# Shaping a nanobody against a MerR-type protein

The starting design is a nanobody that rests its CDR3 loop against helices of its target, an HTH merR-type domain-containing protein. CDR1 and CDR2 meet a neighbouring stretch of loop and strand.

Target sequence: MYTISEVAKLLGVSTHTLRYYEKENILIANRDANGNRLYEESHIKWLQFVMKLKQTQMPIAKIREYARLYLEGEHTTESRLQLLENHRKSIRTQRENLEITEKMLENKIIAYKDSLESK

Starting nanobody: QVQLVESGGALVQPGGSLRLSCAASGFSVRYSPMRWYRQAPGKEREWVAGITPLTDSTKYEDSVKGRFTISRDDARNTVYLQMNSLKPEDTAVYYCAKLAGYPFGPRKYYWGQGTQVTVSS

Computed backbone of the complex, before any changes:
Amino acid sequence: MYTISEVAKLLGVSTHTLRYYEKENILIANRDANGNRLYEESHIKWLQFVMKLKQTQMPIAKIREYARLYLEGEHTTESRLQLLENHRKSIRTQRENLEITEKMLENKIIAYKDSLESK
Amino acid sequence: QVQLVESGGALVQPGGSLRLSCAASGFSVRYSPMRWYRQAPGKEREWVAGITPLTDSTKYEDSVKGRFTISRDDARNTVYLQMNSLKPEDTAVYYCAKLAGYPFGPRKYYWGQGTQVTVSS
């Protein structure tokens, strides 16, 4: 079991961020007899994945829904899969748009380089 | 050091009732998904009932709905399974389980040692 300070150090985030995730029902941390937050290694792995989902712009409401479904039970496996597949489609679209933008930029750079050489 | 200790298993007649207890230490049952499973001789372990953390939302396997009730006492850090209208097919070792809370990869549980319930006919 890890304290909130240990998890914050391991993940490179503030303890405020970890409390925010708990407030938003993205995870439910356990507690010791004195009410202090305790985290398992599985919570750390989940938080690492949540950080990646946020980096790829998954809405917080969808991340919360995924977490709720996971805790509810095994019968929600298909619903959880659907949430992840929908986000994978979003990631694919983001990648395709970045490729298009990179090609446009490459063409612009070539044009500028040609202009500089004709001078 | 998560520990789960089941108790209350006994030999009972068909139609009887039992209350199983699961005393937990090393974590708070209020903040963990808690489950009851059972395993009859020669069979795979099967899910019986579950209770969600923080709320009293409960779910049951179809064959026990209306007969079994899962509950939680946060002050005693204990989960219960009230079993009514017991049938010979309820004969099994009953296990309390805590979900490890790992949403990726195989679902991992901490298990107790189990308590034997025998419904004789």
């Amino acid at each position: 079991m890890y304290t909130i300070s240990e998890v914050a150090k391991l993940l490179g985030v503030s303890t405020h961020t970890l409390r925010y995730y708990e407030k938003e029902n993205i995870l439910i941390a356990n507690r010791d007899a004195n009410g202090n937050r305790l985290y398992e290694e599985s919570h750390i792995k989940w938080l690492q994945f949540v950080m990646k989902l946020k980096q790829t712009q998954m809405p917080i409401a969808k991340i919360r829904e995924y977490a709720r479904l996971y805790l509810e039970g095994e019968h929600t496996t298909e619903s959880r899969l659907q949430l992840l597949e929908n986000h994978r489609k979003s990631i694919r679209t983001q990648r395709e748009n970045l490729e298009i933008t990179e090609k446009m930029l490459e063409n612009k750079i070539i044009a500028y380089k040609d202009s500089l050489e004709s001078k | 050091q998560v520990q789960l200790v089941e108790s209350g298993g006994a030999l009972v007649q068909p139609g009887g009732s039992l209350r199983l207890s699961c005393a937990a230490s090393g974590f708070s049952v209020r903040y963990s998904p808690m489950r009851w499973y059972r395993q009859a001789p020669g069979k795979e372990r099967e899910w019986v009932a579950g209770i969600t953390p923080l709320t009293d939302s409960t779910k049951y396997e179809d064959s026990v709905k209306g007969r079994f009730t899962i509950s939680r006492d946060d002050a005693r850090n204990t989960v219960y399974l009230q079993m009514n209208s017991l049938k010979p097919e309820d004969t099994a070792v009953y296990y309390c389980a805590k979900l490890a809370g790992y949403p990726f990869g195989p679902r991992k549980y901490y298990w107790g040692q189990g308590t034997q319930v025998t419904v004789s006919s």

Residues are numbered sequentially along each chain, not by an antibody scheme. All structures and effects here come from computation, not from experiment.

## 1. S32H

Binder S32, in CDR1, hydrogen-bonds to target N30. What happens with histidine there?

Prediction: S32H is expected to reduce affinity. The variant has no reliable pose, but the ring may be too bulky for serine's place.

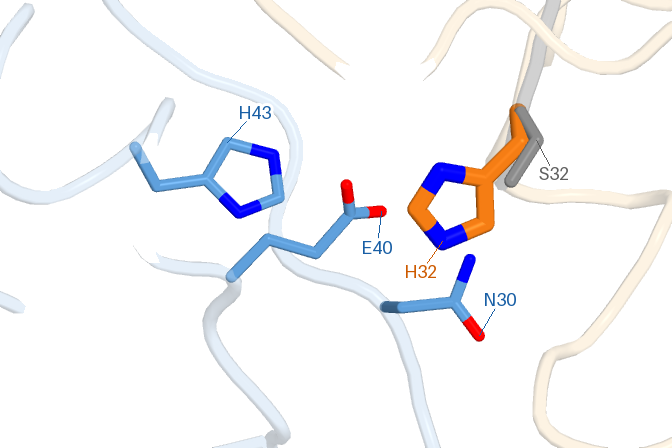
S32H laid onto the earlier pose near target N30, E40 and H43, with the old side chain gray, the new orange and the target blue. Only one of the repeated predictions is pictured each time, with dashes for its possible hydrogen bonds; the description keeps to bonds found in a majority of the models.

## 2. L99R

Binder L99, in CDR3, lies against target Y70. How does arginine compare?

Prediction: L99R is predicted to boost binding. Arginine keeps that packing and adds a hydrogen bond to Y70's backbone, which plausibly helps, although other contacts also shift. This becomes the running best.

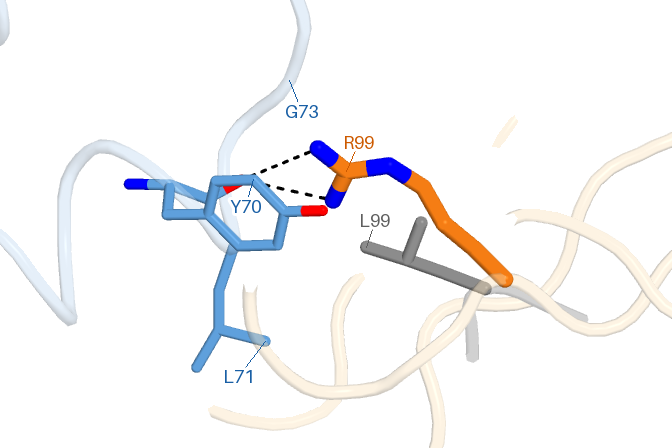
L99R beside target Y70, L71 and G73.

## 3. Y102F

Does the hydroxyl of binder Y102, in CDR3, matter?

Prediction: Y102F is expected to reduce affinity. Both rings nestle against target L27, H43 and W46, but only tyrosine hydrogen-bonds to the backbone of target I28. New bonds to target S42 and Y70 apparently fail to compensate.

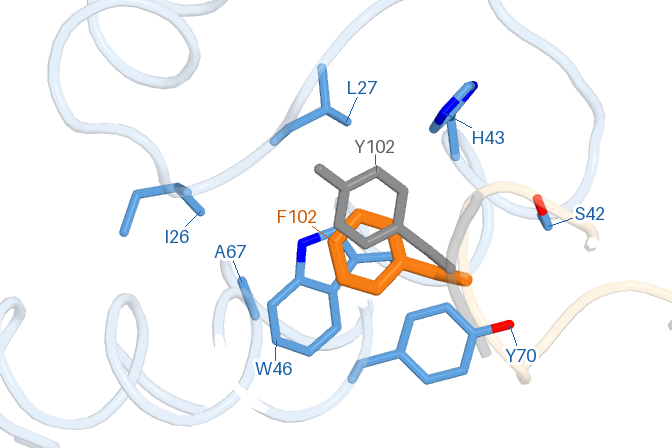
Y102F among target L27, H43 and W46.

## 4. F104S

What if serine replaces binder F104 in CDR3?

Prediction: The F104S variant is expected to be a much weaker binder. Phenylalanine leans on target K45 and F49, a surface that small, polar serine probably cannot cover. No dependable pose emerges.

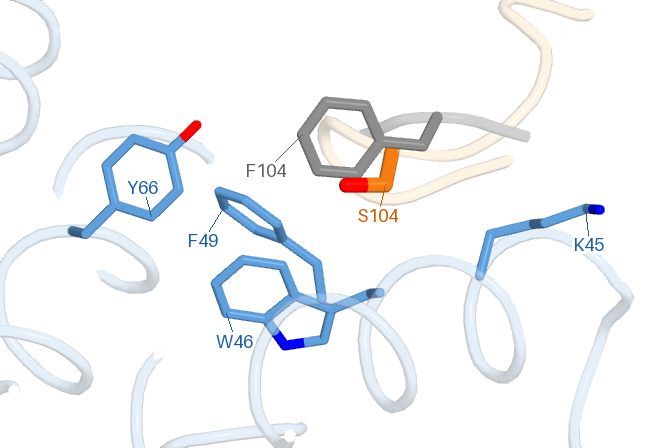
F104S near target K45, W46 and F49.

## 5. Y31R/Y102D

What if two binder tyrosines, in CDR1 and CDR3, become charged?

Prediction: Y31R/Y102D is predicted to diminish binding sharply. It removes the ring lying on target I28, N30 and R31, along with the one beside target W46. The pose is uncertain, and this trial cannot divide the blame.

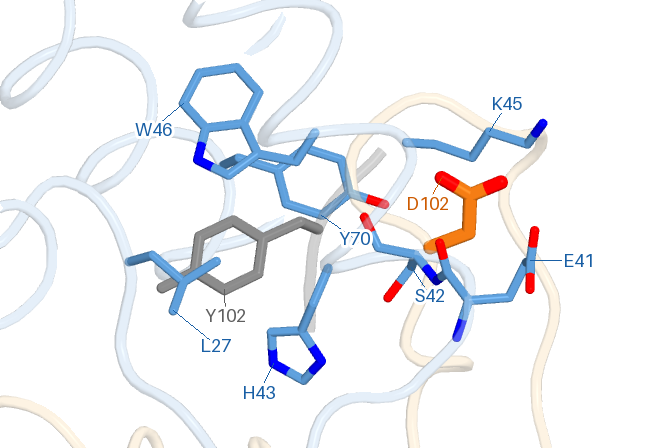
Y102D laid onto the earlier pose near target L27, H43 and W46.

## 6. P106Y

Binder P106, in CDR3, touches target E41. How does tyrosine fare?

Prediction: P106Y is expected to reduce affinity greatly. Proline's rigidity may shape the loop, or tyrosine may not fit; without a trustworthy pose, both remain guesses.

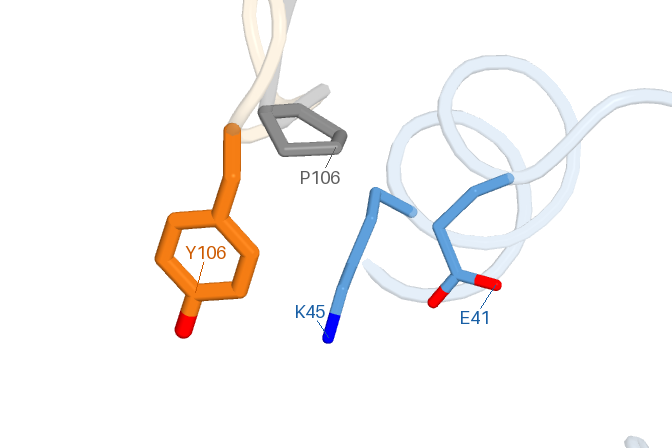
P106Y beside target E41 and K45.

## 7. Y102F/F104K

What follows when CDR3 takes phenylalanine at 102 and lysine at 104?

Prediction: Y102F/F104K is predicted to diminish binding. The hydroxyl that bonds to target I28 disappears, and a positive charge replaces the ring beside target K45 and F49. Either could hurt, and the new contacts are unresolved.

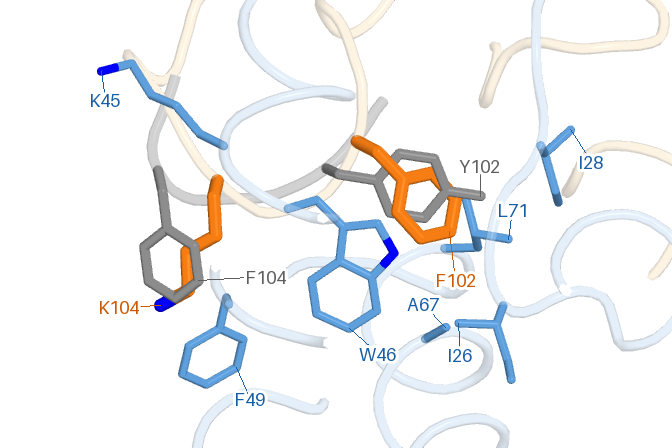
Y102F/F104K near target I28, K45 and F49.

## 8. R99L/A100S

What if CDR3 regains leucine at 99, with serine next door?

Prediction: The R99L/A100S variant is expected to be a weaker binder. Binder A100 only grazes the target, so losing arginine's bond to target Y70 is a plausible cause. The paired changes and unsettled pose leave this open.

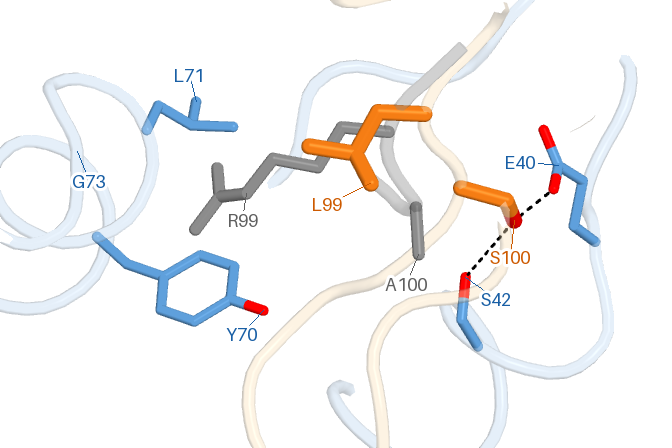
R99L/A100S near target E40, S42 and Y70.

## 9. Y31R

How does arginine at binder position 31 do alone?

Prediction: Y31R is predicted to diminish binding greatly. No convincing pose is found; tyrosine's flat ring may suit target I28, N30 and R31 better than a flexible, positive side chain.

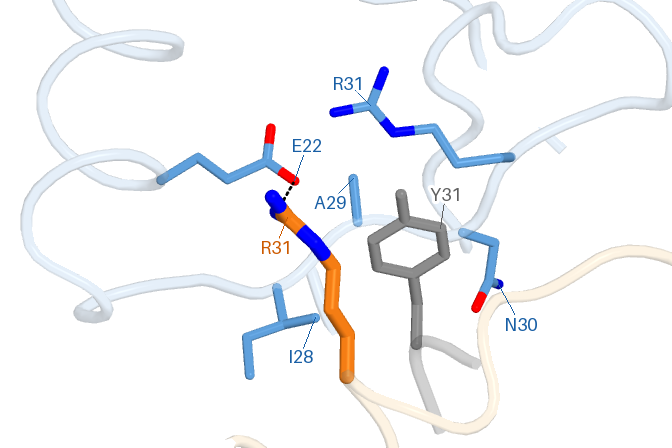
Y31R near target E22, N30 and R31.

## 10. T52S/K98N

What do shorter side chains at CDR2 position 52 and CDR3 position 98 bring?

Prediction: T52S/K98N is expected to reduce affinity severely. Binder T52 merely brushes target L71, whereas binder K98 forms a salt bridge with target E40. Losing that charge is the likelier cause, though it is not isolated and the pose is unclear.

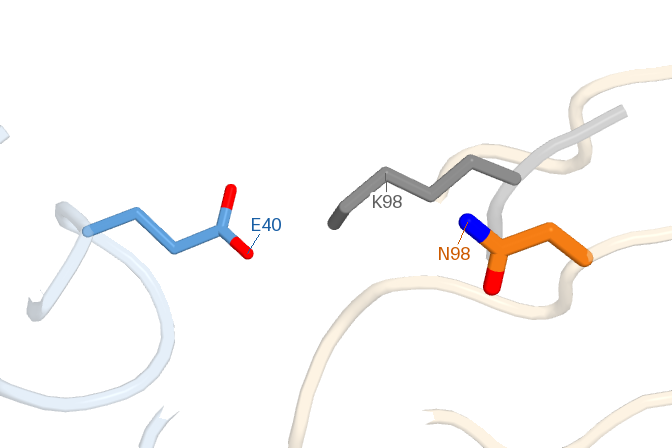
K98N beside target E40.

## 11. R35S/Y110R

What if CDR1 gives up an arginine while CDR3 acquires one?

Prediction: R35S/Y110R is predicted to diminish binding. Binder R35 skims target L71 and G73, and binder Y110 skims target E40; neither replacement holds a steady contact. Elsewhere, binder S28 loses a hydrogen bond while other packing appears, so the contacts give no clear explanation.

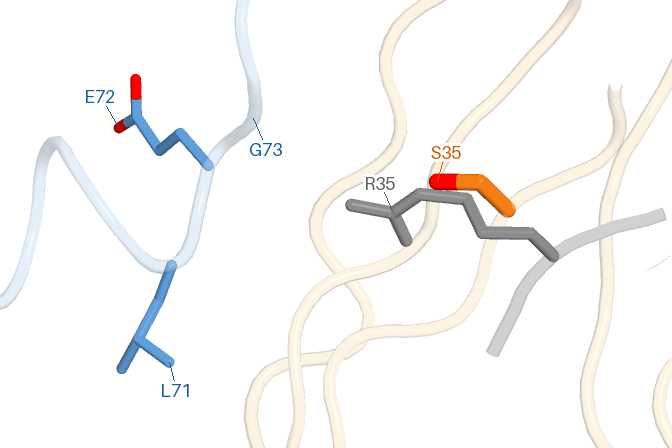
R35S near target L71, E72 and G73.

## 12. Y102D

How does aspartate at binder position 102 do alone?

Prediction: The Y102D variant is expected to be a far weaker binder. It cannot be placed reliably, but a short, charged side chain probably suits nonpolar target L27, W46 and L71 poorly.

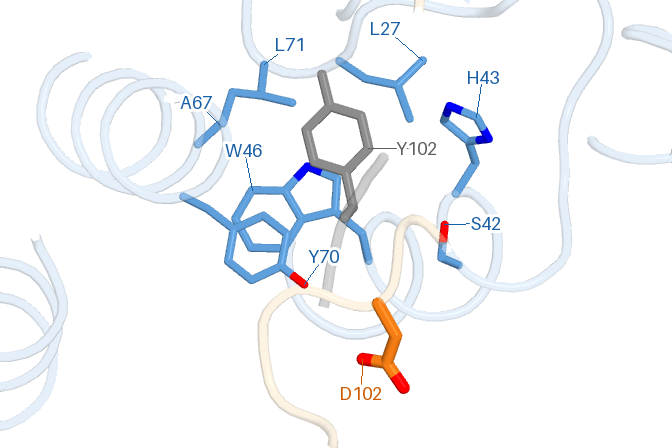
Y102D laid onto the earlier pose near target L27, W46 and L71.

## 13. G101A

Binder G101, in CDR3, makes only glancing contact with the target. What does a methyl group do?

Prediction: G101A is expected to enhance affinity. Alanine's backbone hydrogen-bonds to target E40 and S42, and that of binder A100 to target Y70. Being less flexible than glycine, alanine may steady the loop. The change joins L99R in the running best.

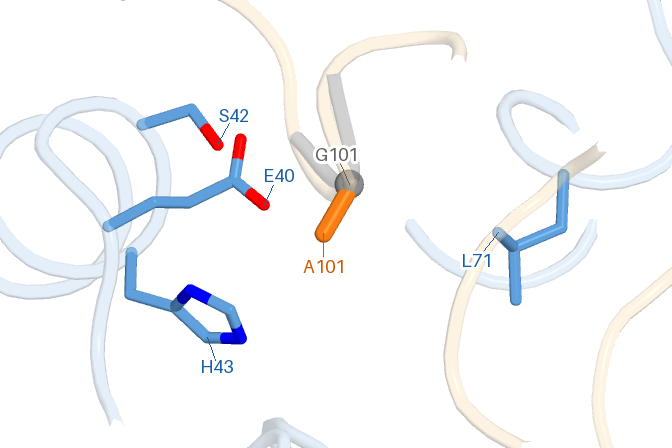
G101A beside target E40, S42 and H43.

## 14. P33A/T52L

Binder P33 in CDR1 and T52 in CDR2 both brush target L71. What if they become alanine and leucine?

Prediction: P33A/T52L is predicted to boost binding. Binder A33 has no lasting contact, and L52 only skims target L71 and E72, so the benefit may be indirect. Binder R35 gains a salt bridge to target E74, and binder A101 settles against target E40 and H43. Both changes enter the running best, with neither credited alone.

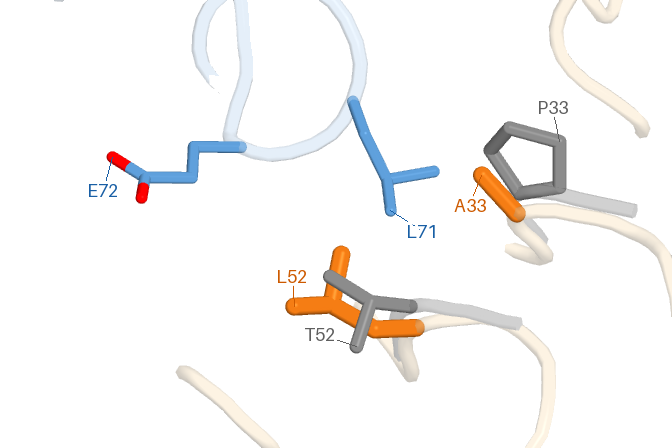
P33A/T52L near target L71 and E72.

## 15. Y102D

How does aspartate at 102 fare in this updated binder?

Prediction: Y102D is expected to reduce affinity greatly. Aspartate touches target S42 and K45 but gives up tyrosine's packing against target L27, H43 and W46 and its bond to I28. The site appears to favor a large ring with a hydrogen-bond donor.

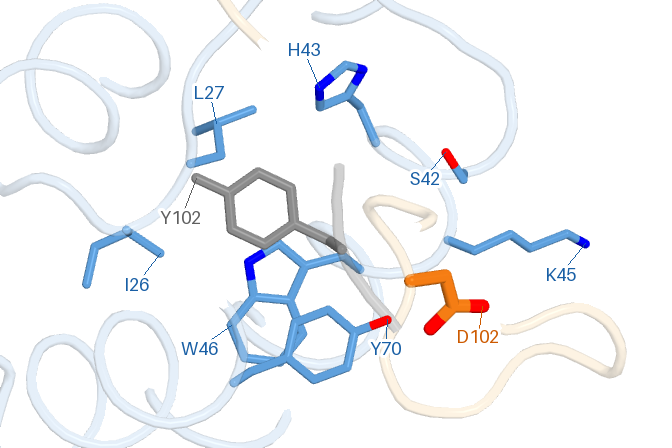
Y102D among target L27, S42, K45 and W46.

## 16. Y31R

And what does arginine at binder position 31 do now?

Prediction: Y31R is predicted to diminish binding. Arginine retains contact with target N30 and R31, adding a salt bridge to target E22 and a bond to the backbone of target A29. Repulsion from the target's own R31 may outweigh these gains.

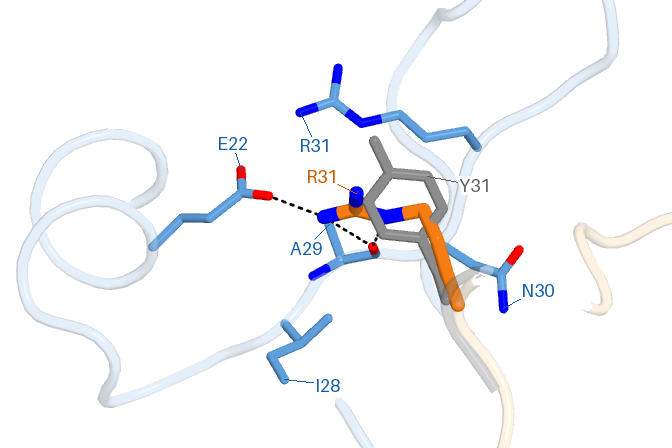
Y31R beside target E22, A29 and R31.

## 17. Y31R/R99L

What if leucine at binder position 99 accompanies that change?

Prediction: The Y31R/R99L variant is expected to be a much weaker binder. Binder R31 again sits near target R31. Leucine lies against target Y70 and L71, but lacks binder R99's bond to Y70's backbone and the salt bridge it now makes with target E74. The steeper drop than with Y31R alone suggests these polar contacts matter.

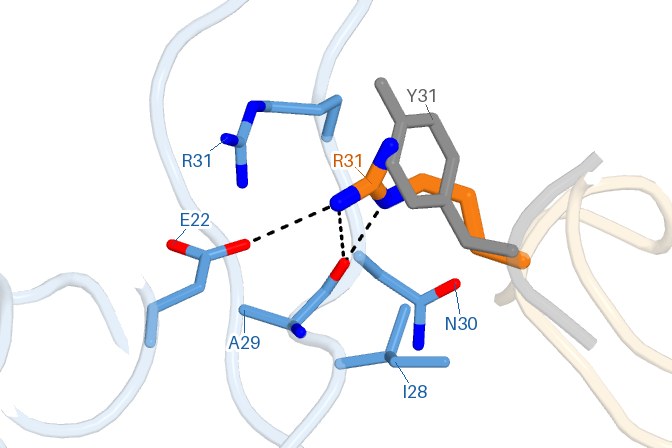
Y31R near target E22, I28 and R31.

## 18. Y102R/P103T

What do arginine and threonine do in the middle of CDR3?

Prediction: Y102R/P103T is predicted to diminish binding sharply. The tyrosine goes, along with a proline resting on target W46 and Y70. Packing and loop shape may both suffer, but no credible pose shows how.

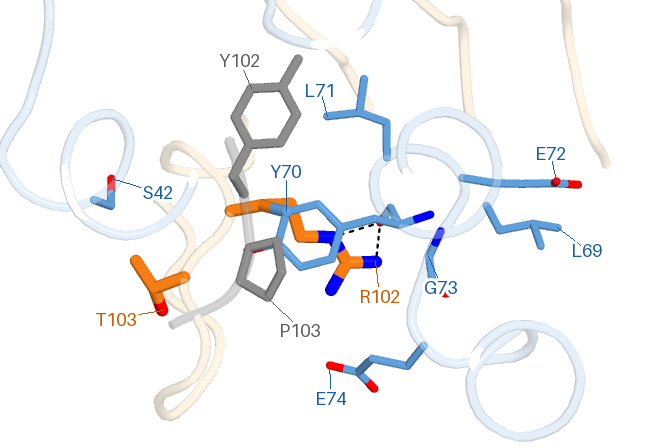
Y102R/P103T near target S42, Y70 and E74.

## What the predictions favor

The best design overall carries P33A/T52L/L99R/G101A and is expected to be a much stronger binder than the start. Its interface is modelled with moderate confidence.

Final nanobody: QVQLVESGGALVQPGGSLRLSCAASGFSVRYSAMRWYRQAPGKEREWVAGILPLTDSTKYEDSVKGRFTISRDDARNTVYLQMNSLKPEDTAVYYCAKRAAYPFGPRKYYWGQGTQVTVSS

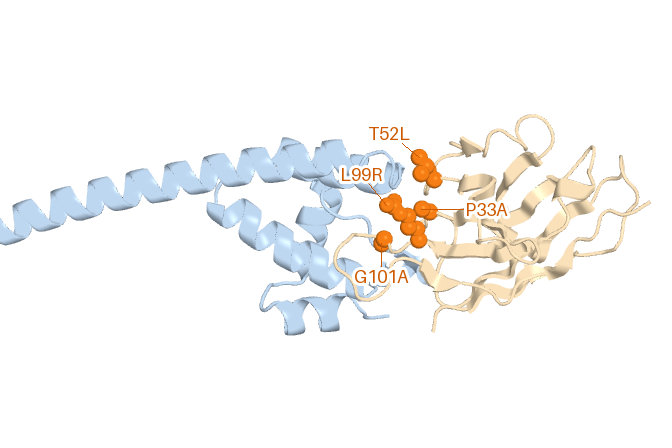
The final complex, with the target pale blue, the binder pale orange and the changed side chains as orange spheres.

The predictions favor an interface carried by CDR3. Binder position 102 needs tyrosine, which packs against target L27, H43 and W46 while bonding to I28's backbone. Phenylalanine at 104 covers target W46 and F49, and alanine at 101 presents its backbone to target E40 and S42. Arginine at 99 reaches target Y70 and E74. Binder K98, facing target E40, also seems valuable, as do A33 and L52, though the evidence comes only from paired changes.

The predictions also favor keeping binder Y31, S32 and P106. They argue against charged or small polar replacements for the contacting aromatic rings, and against bulky rings at 32 or 106. Positive charge beside target R31 is disfavored too, even when it brings a new salt bridge.